# Reading a nanobody interface on nucleoid-associated protein AXE80_03660

The surface this nanobody covers is formed by two helical stretches and the C-terminal loop of its target, the nucleoid-associated protein AXE80_03660 from Wenyingzhuangia. Methionines, leucines and alanines lie there among charged side chains.

Target sequence: MFGDMSKMMSQLQDAKKNVEEAKLRLNDILIESNSGNGLINITITASKQVKKIDVNENLLSDKEALEDYLILALNEAITKADKIQEQEMAIAAKKGMDFGL

Starting nanobody: EVQLVESGGGLVQAGGSLRLFCAASGFTSKISYDAWLRQAPGKRREWVALITYDGTAKYAKSVKDRFTISRDNAKNTVSLQMNSLKPEDTAIYFCAKIQIVNLELYLSWGQGTQVTVSS

Folding the sequences together gives this model.
Amino acid sequence: MFGDMSKMMSQLQDAKKNVEEAKLRLNDILIESNSGNGLINITITASKQVKKIDVNENLLSDKEALEDYLILALNEAITKADKIQEQEMAIAAKKGMDFGL
Amino acid sequence: EVQLVESGGGLVQAGGSLRLFCAASGFTSKISYDAWLRQAPGKRREWVALITYDGTAKYAKSVKDRFTISRDNAKNTVSLQMNSLKPEDTAIYFCAKIQIVNLELYLSWGQGTQVTVSS
Repeated sequence: MFGDMSKMMSQLQDAKKNVEEAKLRLNDILIESNSGNGLINITITASKQVKKIDVNENLLSDKEALEDYLILALNEAITKADKIQEQEMAIAAKKGMDFGL
Repeated sequence: EVQLVESGGGLVQAGGSLRLFCAASGFTSKISYDAWLRQAPGKRREWVALITYDGTAKYAKSVKDRFTISRDNAKNTVSLQMNSLKPEDTAIYFCAKIQIVNLELYLSWGQGTQVTVSS
């Protein structure tokens, strides 16, 4: 009746709060990737905000290599961000899903 | 959105067994928690069993060692094996799915299936 639903909704709200807090922490987790043996280094947050792109001067005269290495480094960074997001969300949700069991 | 449909309920004599199934259709996330709840006539809805995304199962004390929750991710189904049934297990059983989509948490419910245990 009323008590069971109220307790269940409270536990769900705790899980939602934990997930929301974890979402904000993603802004503070830095991810680095590189390509071309360090010719390009990219830093993004786990929330997928690009913070820094370092391009070695040796690439500035080779447009096709620059573009190729950018794609590789960006895709690697995004894949790492997805993995970290999945891990952080699962941890946060688990903390709130005790349900007295 | 996900839709949940329970099946496998029915009438059974005390001491008997039933297996409930919960079929999920629509969008499902890798990060999901599946649960069974029940509501007996005139009583509060209570948690029965929970299985986490990593496969860890938890049970209410009243059903521990008699009930087993299982998940088949390939078939998108969750089941509840109920053994050594007692008249007090008579209830409407609901499956629920808690999942994370776009970094937000959602809860979905099925319509329920009746389990009646006669003495």

Every structure and binding effect here is inferred by computation, not observed. Numbering is sequential along each chain rather than by an antibody scheme, and substitutions always belong to the binder.

## 1. L50F

What is your verdict on L50F: tighter, looser or the same binding?

Prediction: About the same as the start. In CDR2, binder Leu50 rests against target Phe99. Phenylalanine also reaches target Met97, but hydrogen bonds to target Lys94 and Asp4 disappear elsewhere, perhaps cancelling the gain. Leucine stays.

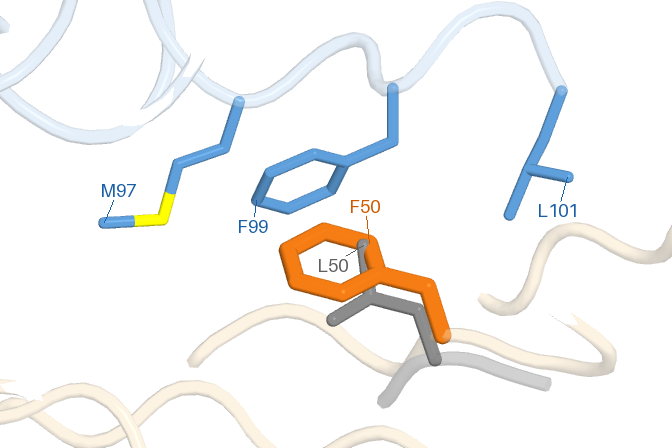
L50F beside target Met97, Phe99 and Leu101, with the old side chain gray, the new one orange and target residues blue. Dashes in these pictures mark polar contacts in a single prediction; the text goes by what most predictions agree on, which may be fewer bonds.

## 2. K58F

Does K58F enhance binding to the target?

Prediction: No, it reduces modelled binding. Lysine and phenylalanine both meet target Leu101 from this CDR2 position. In the framework, binder Arg45 gains target Met5, but binder Trp47 loses Leu101 and the contacts with target Asp4 go. The ring may disturb its neighbours, and it is not kept.

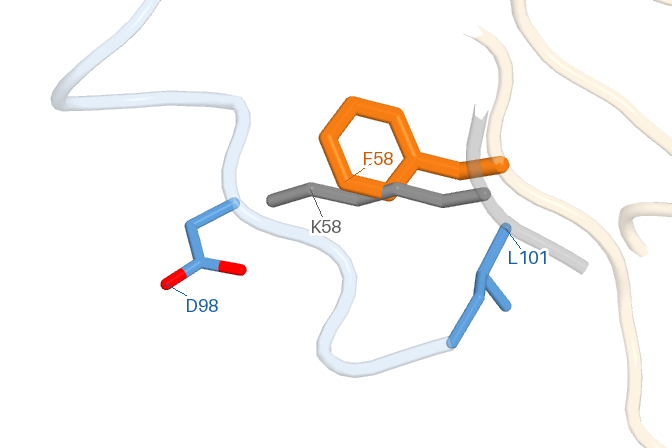
K58F beside target Asp98 and Leu101.

## 3. L50M

Can you work out how L50M affects recognition of the target?

Prediction: Recognition looks essentially the same. Methionine keeps target Phe99 and adds target Leu101, while binder Ile100 picks up target Val19. Position 50 seems to tolerate several hydrophobic shapes without rewarding extra reach. The start remains the best design so far.

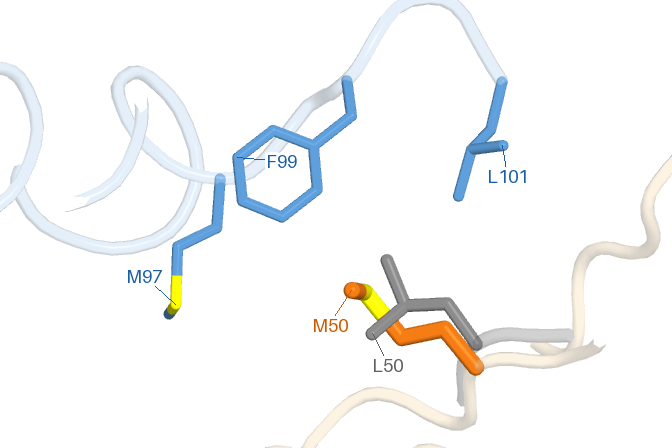
L50M beside target Met97, Phe99 and Leu101.

## 4. Y33W

Does Y33W leave the target bound more firmly than the best design so far does?

Prediction: Yes, firmer binding is expected. In CDR1, binder Tyr33 lies against target Ala93, Lys94 and Met97 and hydrogen-bonds to the backbone of Ala90 and Lys94. Tryptophan gives up those bonds but keeps the packing and extends it to Ala90. A broad ring apparently suits this helix face better than a hydroxyl does. Y33W is carried forward.

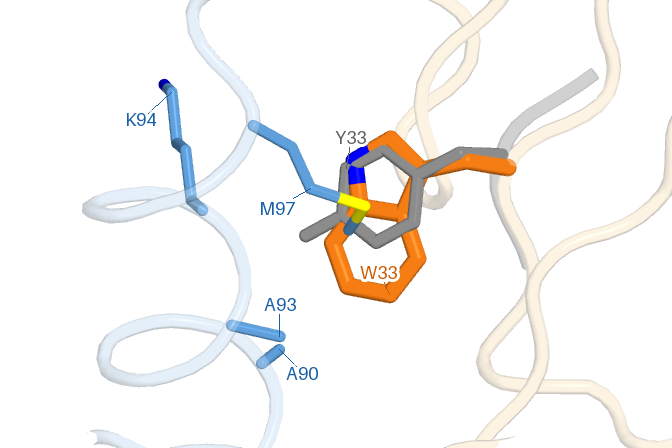
Y33W beside target Ala90, Ala93, Lys94 and Met97.

## 5. W33F/Y53H

What happens to affinity when W33F/Y53H is introduced?

Prediction: Computed affinity holds about steady. Binder Phe33 retains target Ala93, Lys94 and Met97 but lets go of Ala90, which binder His53 in CDR2 touches just as tyrosine does. Another ring without a hydroxyl may serve at 33, though the paired effects could offset each other. Neither substitution is kept.

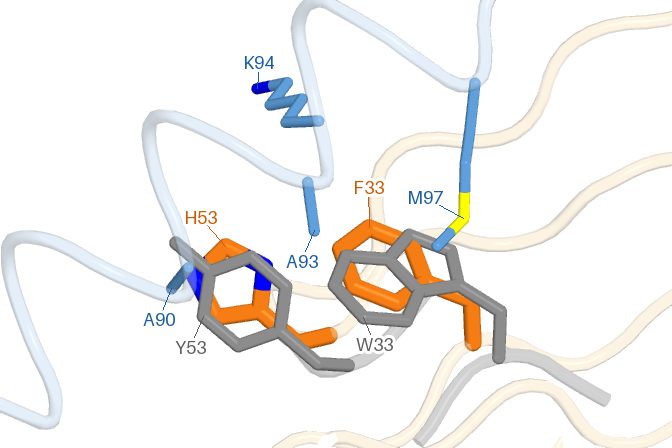
W33F/Y53H beside target Ala90, Ala93, Lys94 and Met97.

## 6. L50D/L103G

Tighter, looser or the same: what do you say to L50D/L103G?

Prediction: Far looser. In the best design so far, binder Leu50 touches target Leu101, and Leu103 in CDR3 meets target Lys23, Gln85 and Met89. This candidate cannot be placed reliably on the target, so its contacts are unknown. Putting a charge beside a nonpolar loop while removing a packing side chain plausibly harms both sites.

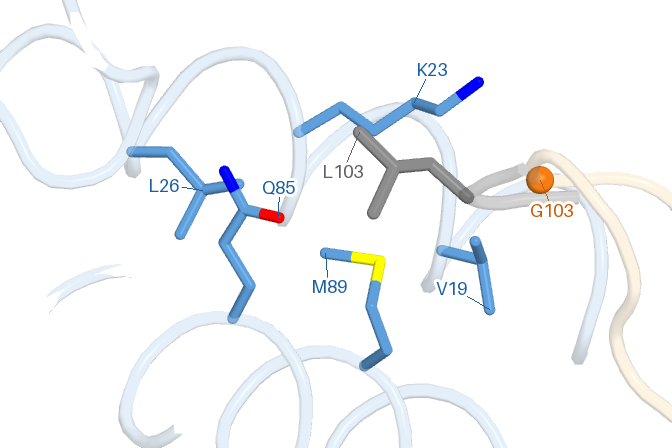
L103G beside target Val19, Lys23, Leu26, Gln85 and Met89.

## 7. Y53R/K58E

Is binding enhanced by Y53R/K58E?

Prediction: No, predicted binding is reduced. Binder Tyr53 and Lys58 lean on target Ala90 and Leu101, respectively. Arginine finds no lasting partner, and glutamate only grazes target Lys94 and Leu101. CDR2 seems to surrender packing without earning a salt bridge, although neither substitution can be blamed alone.

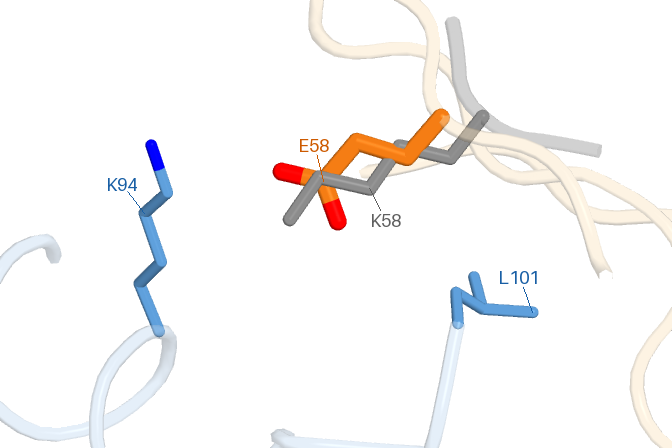
K58E beside target Lys94 and Leu101.

## 8. D54E/I100V

How would you expect D54E/I100V to affect recognition?

Prediction: Recognition improves. The local contacts do not explain why: CDR2 position 54 has no stable partner before or after, and CDR3 position 100 keeps target Met89. Elsewhere, binder Glu104 gains a salt bridge to target Lys23, and binder Ile31 and Leu50 gain target Met89 and Phe99, while some packing on target Ala90 goes. The loops may settle differently. Both substitutions are carried forward.

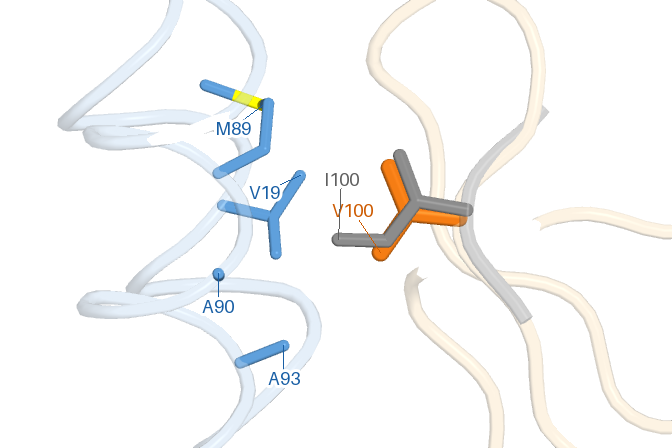
I100V beside target Val19, Met89, Ala90 and Ala93.

## 9. L103F/L105Y

Would L103F/L105Y hold the target more firmly than the best design so far?

Prediction: No, far less firmly. Both CDR3 rings touch more than the leucines they replace. Binder Phe103 adds target Val19 and Ala22, while binder Tyr105 adds target Leu12, Lys16 and Ala93, hydrogen-bonding to that alanine's backbone. Yet the salt bridge to target Lys23 breaks, and CDR1 loses target Glu86 and Lys94. The added bulk may displace more useful contacts.

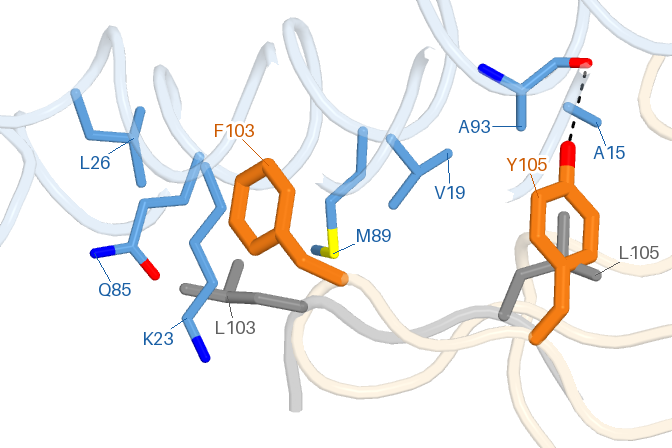
L103F/L105Y beside target Ala15, Val19, Lys23, Leu26, Gln85, Met89 and Ala93.

## 10. W33Y

Where does affinity go with W33Y?

Prediction: Modelled affinity falls. Binder Trp33 spans target Ala93, Lys94 and Met97, whereas tyrosine now keeps only Met97. This mirrors candidate 4 and supports the idea that tryptophan covers this patch better. Trp33 stays in the binder.

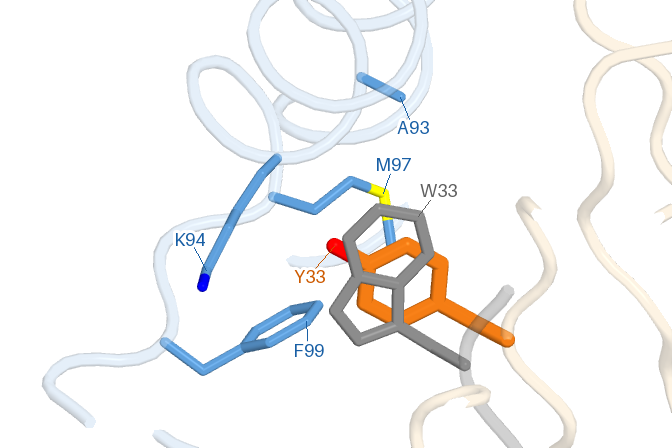
W33Y beside target Ala93, Lys94, Met97 and Phe99.

## 11. L103G

Your verdict on L103G alone: tighter, looser or unchanged?

Prediction: Looser. Binder Leu103 nestles against target Lys23, Leu26, Gln85 and Met89, linking both helices. Glycine has no side chain and merely brushes the area, and binder Glu104 loses its salt bridge. Lost packing and a more flexible loop are both likely costs.

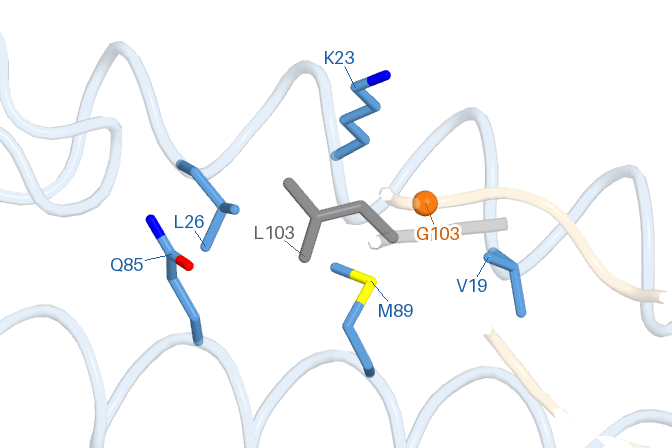
L103G beside target Val19, Lys23, Leu26, Gln85 and Met89.

## 12. L103Y/E104Q

Does the L103Y/E104Q candidate enhance binding?

Prediction: No, it is expected to reduce binding. Binder Tyr103 keeps leucine's partners and adds a hydrogen bond to target Gln85. Next to it, neutral Gln104 forfeits the salt bridge to target Lys23 and hardly reaches target Val19. The missing charge may outweigh the new bond, but the ring could also contribute.

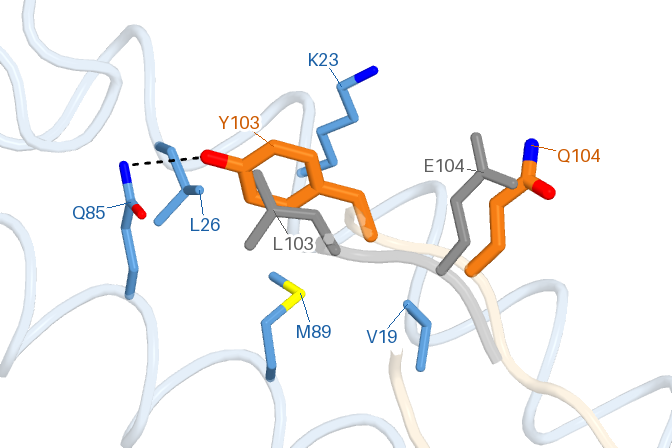
L103Y/E104Q beside target Val19, Lys23, Leu26, Gln85 and Met89.

## 13. I31L/W33L

What might I31L/W33L do to recognition of the target?

Prediction: Recognition suffers. In CDR1, Leu31 keeps target Met89 and Ala90 but loses Glu86. Binder Leu33 leaves target Ala93, Lys94 and Met97 for Phe99. Hydrophobic character alone seems insufficient, since these shapes cover less of the helix.

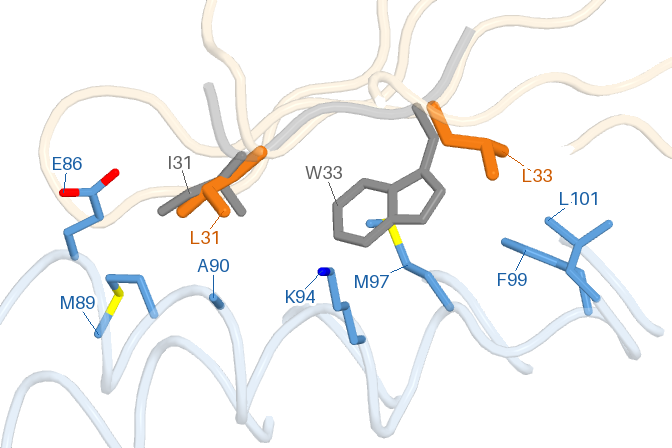
I31L/W33L beside target Glu86, Met89, Ala90, Lys94, Met97, Phe99 and Leu101.

## 14. E104D

Do you think E104D grips the target more firmly than the best design so far?

Prediction: No, less firmly. Binder position 104 keeps its charge, but the shorter aspartate pairs with target Lys16 instead of Lys23. Binder Leu105 likewise trades target Val19 for Lys16, and binder Ile31 loses target Met89. The placement of the salt bridge appears to matter, so glutamate stays.

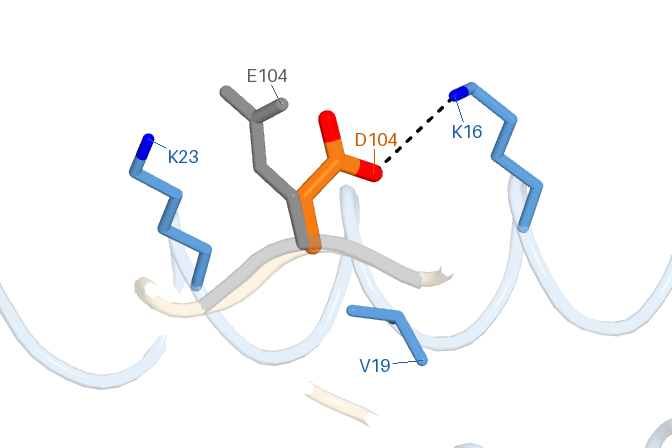
E104D beside target Lys16, Val19 and Lys23.

## 15. T52S/L107V

What becomes of affinity with T52S/L107V?

Prediction: Computed affinity rises. In CDR3, Leu107 only skims target Leu12, whereas valine sits against it. Binder Trp47 also gains Leu12, and binder Leu105 gains target Lys16. CDR2 position 52 makes no persistent contact either way. The compact valine may allow a closer fit, though an indirect effect of serine cannot be excluded. Both substitutions are carried forward.

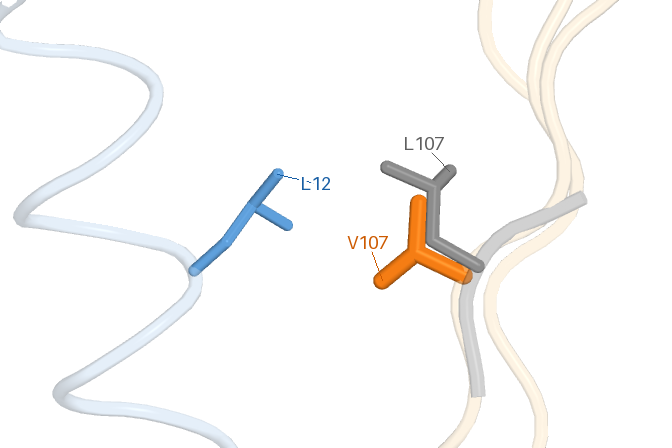
L107V beside target Leu12.

## 16. I98F/L105D

How do you judge I98F/L105D: tighter, looser or the same?

Prediction: Far looser. In CDR3, Phe98 keeps target Leu12 and Met97 but exchanges Phe99 for Ala15. Binder Asp105 forms a salt bridge with target Lys16 while abandoning Ala15 and Val19, and binder Trp47 loses target Leu12 and Leu101. A new charge pair probably cannot repay so much disrupted nonpolar packing.

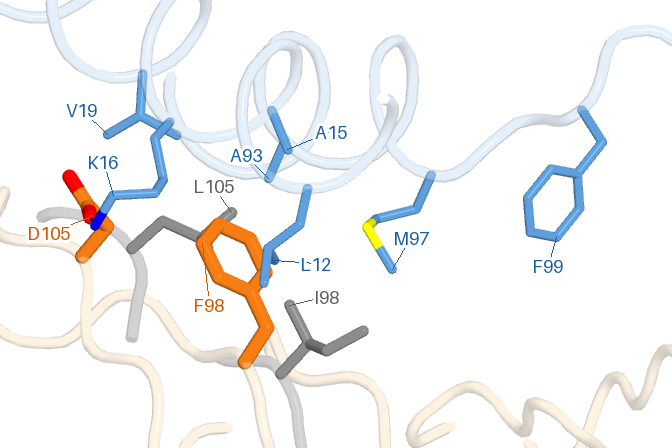
I98F/L105D beside target Leu12, Ala15, Lys16, Val19, Ala93, Met97 and Phe99.

## 17. I31R/V107Y

Will I31R/V107Y enhance binding?

Prediction: No, modelled binding weakens. Binder Arg31 makes a salt bridge with target Glu86 but gives up isoleucine's hold on Met89 and Ala90. Binder Tyr107 keeps target Leu12 and adds Met9, while binder Ile98 loses target Phe99. Trading packing for charge may again be costly, though the larger ring could share the blame.

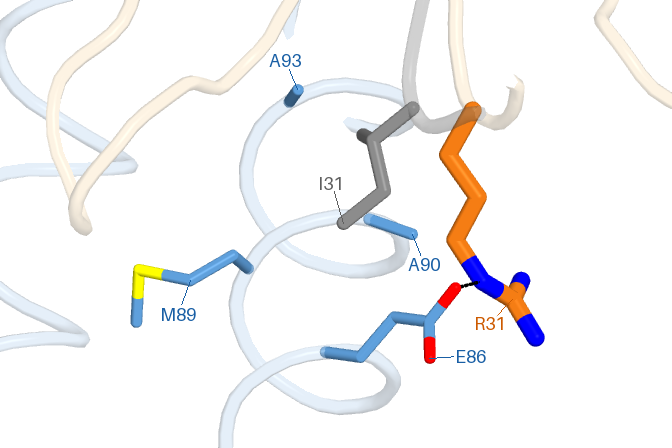
I31R beside target Glu86, Met89, Ala90 and Ala93.

## 18. V100W

What happens to affinity when the binder carries V100W?

Prediction: Expected affinity falls sharply. Binder Val100 touches target Met89. Tryptophan instead reaches target Ala15, Lys16, Val19 and Ala93, with a hydrogen bond to the Ala93 backbone. The nanobody shifts, gaining a salt bridge to target Lys94 but pulling CDR1 off Met89 and Ala93. The ring is probably too large for valine's place.

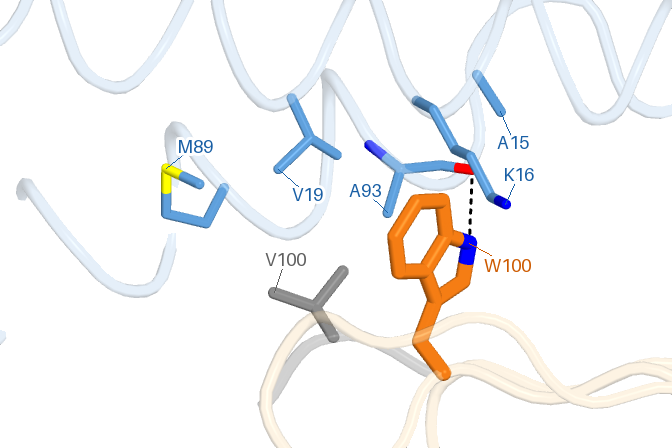
V100W beside target Ala15, Lys16, Val19, Met89 and Ala93.

## What this target wants from a binder

The best design overall is candidate 15, which carries Y33W/T52S/D54E/I100V/L107V. It is predicted to bind far better than the start, with a confidently modelled interface.

Final nanobody: EVQLVESGGGLVQAGGSLRLFCAASGFTSKISWDAWLRQAPGKRREWVALISYEGTAKYAKSVKDRFTISRDNAKNTVSLQMNSLKPEDTAIYFCAKIQVVNLELYVSWGQGTQVTVSS

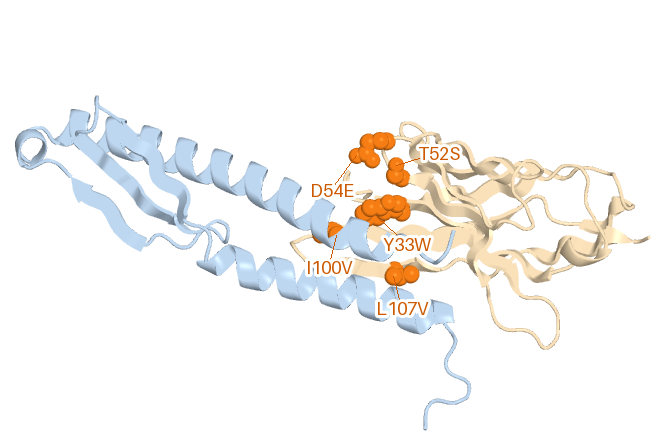
The whole final complex, with the target pale blue, the binder pale orange and side chains that differ from the start as orange spheres.

The predictions favor a largely hydrophobic surface with closely matched side-chain sizes. In CDR1, that means Ile31 against target Met89 and Ala90, and Trp33 across target Ala93, Lys94 and Met97. Tryptophan outperforms tyrosine there, while phenylalanine may be tolerated.

In CDR3, they favor aliphatic residues: Ile98 on target Leu12, Met97 and Phe99, Val100 on target Met89, Leu103 across both helices, Leu105 on target Ala15 and Val19, and Val107 on target Leu12. Binder Glu104 supplies the charge and reach to pair with target Lys23.

Framework Leu37, Arg45, Trp47 and Trp109 gather around target Met8. Facing the target's terminal loop, binder position 50 accepts leucine, methionine or phenylalanine, while position 58 does better with lysine than phenylalanine.

The predictions disfavor candidates that put bulky rings into CDR3, strip the side chain from 103, shorten the acid at 104, or replace nonpolar packing with charge, although several of these lessons rest on paired substitutions. An added contact seems worth little when it displaces the packing already in place.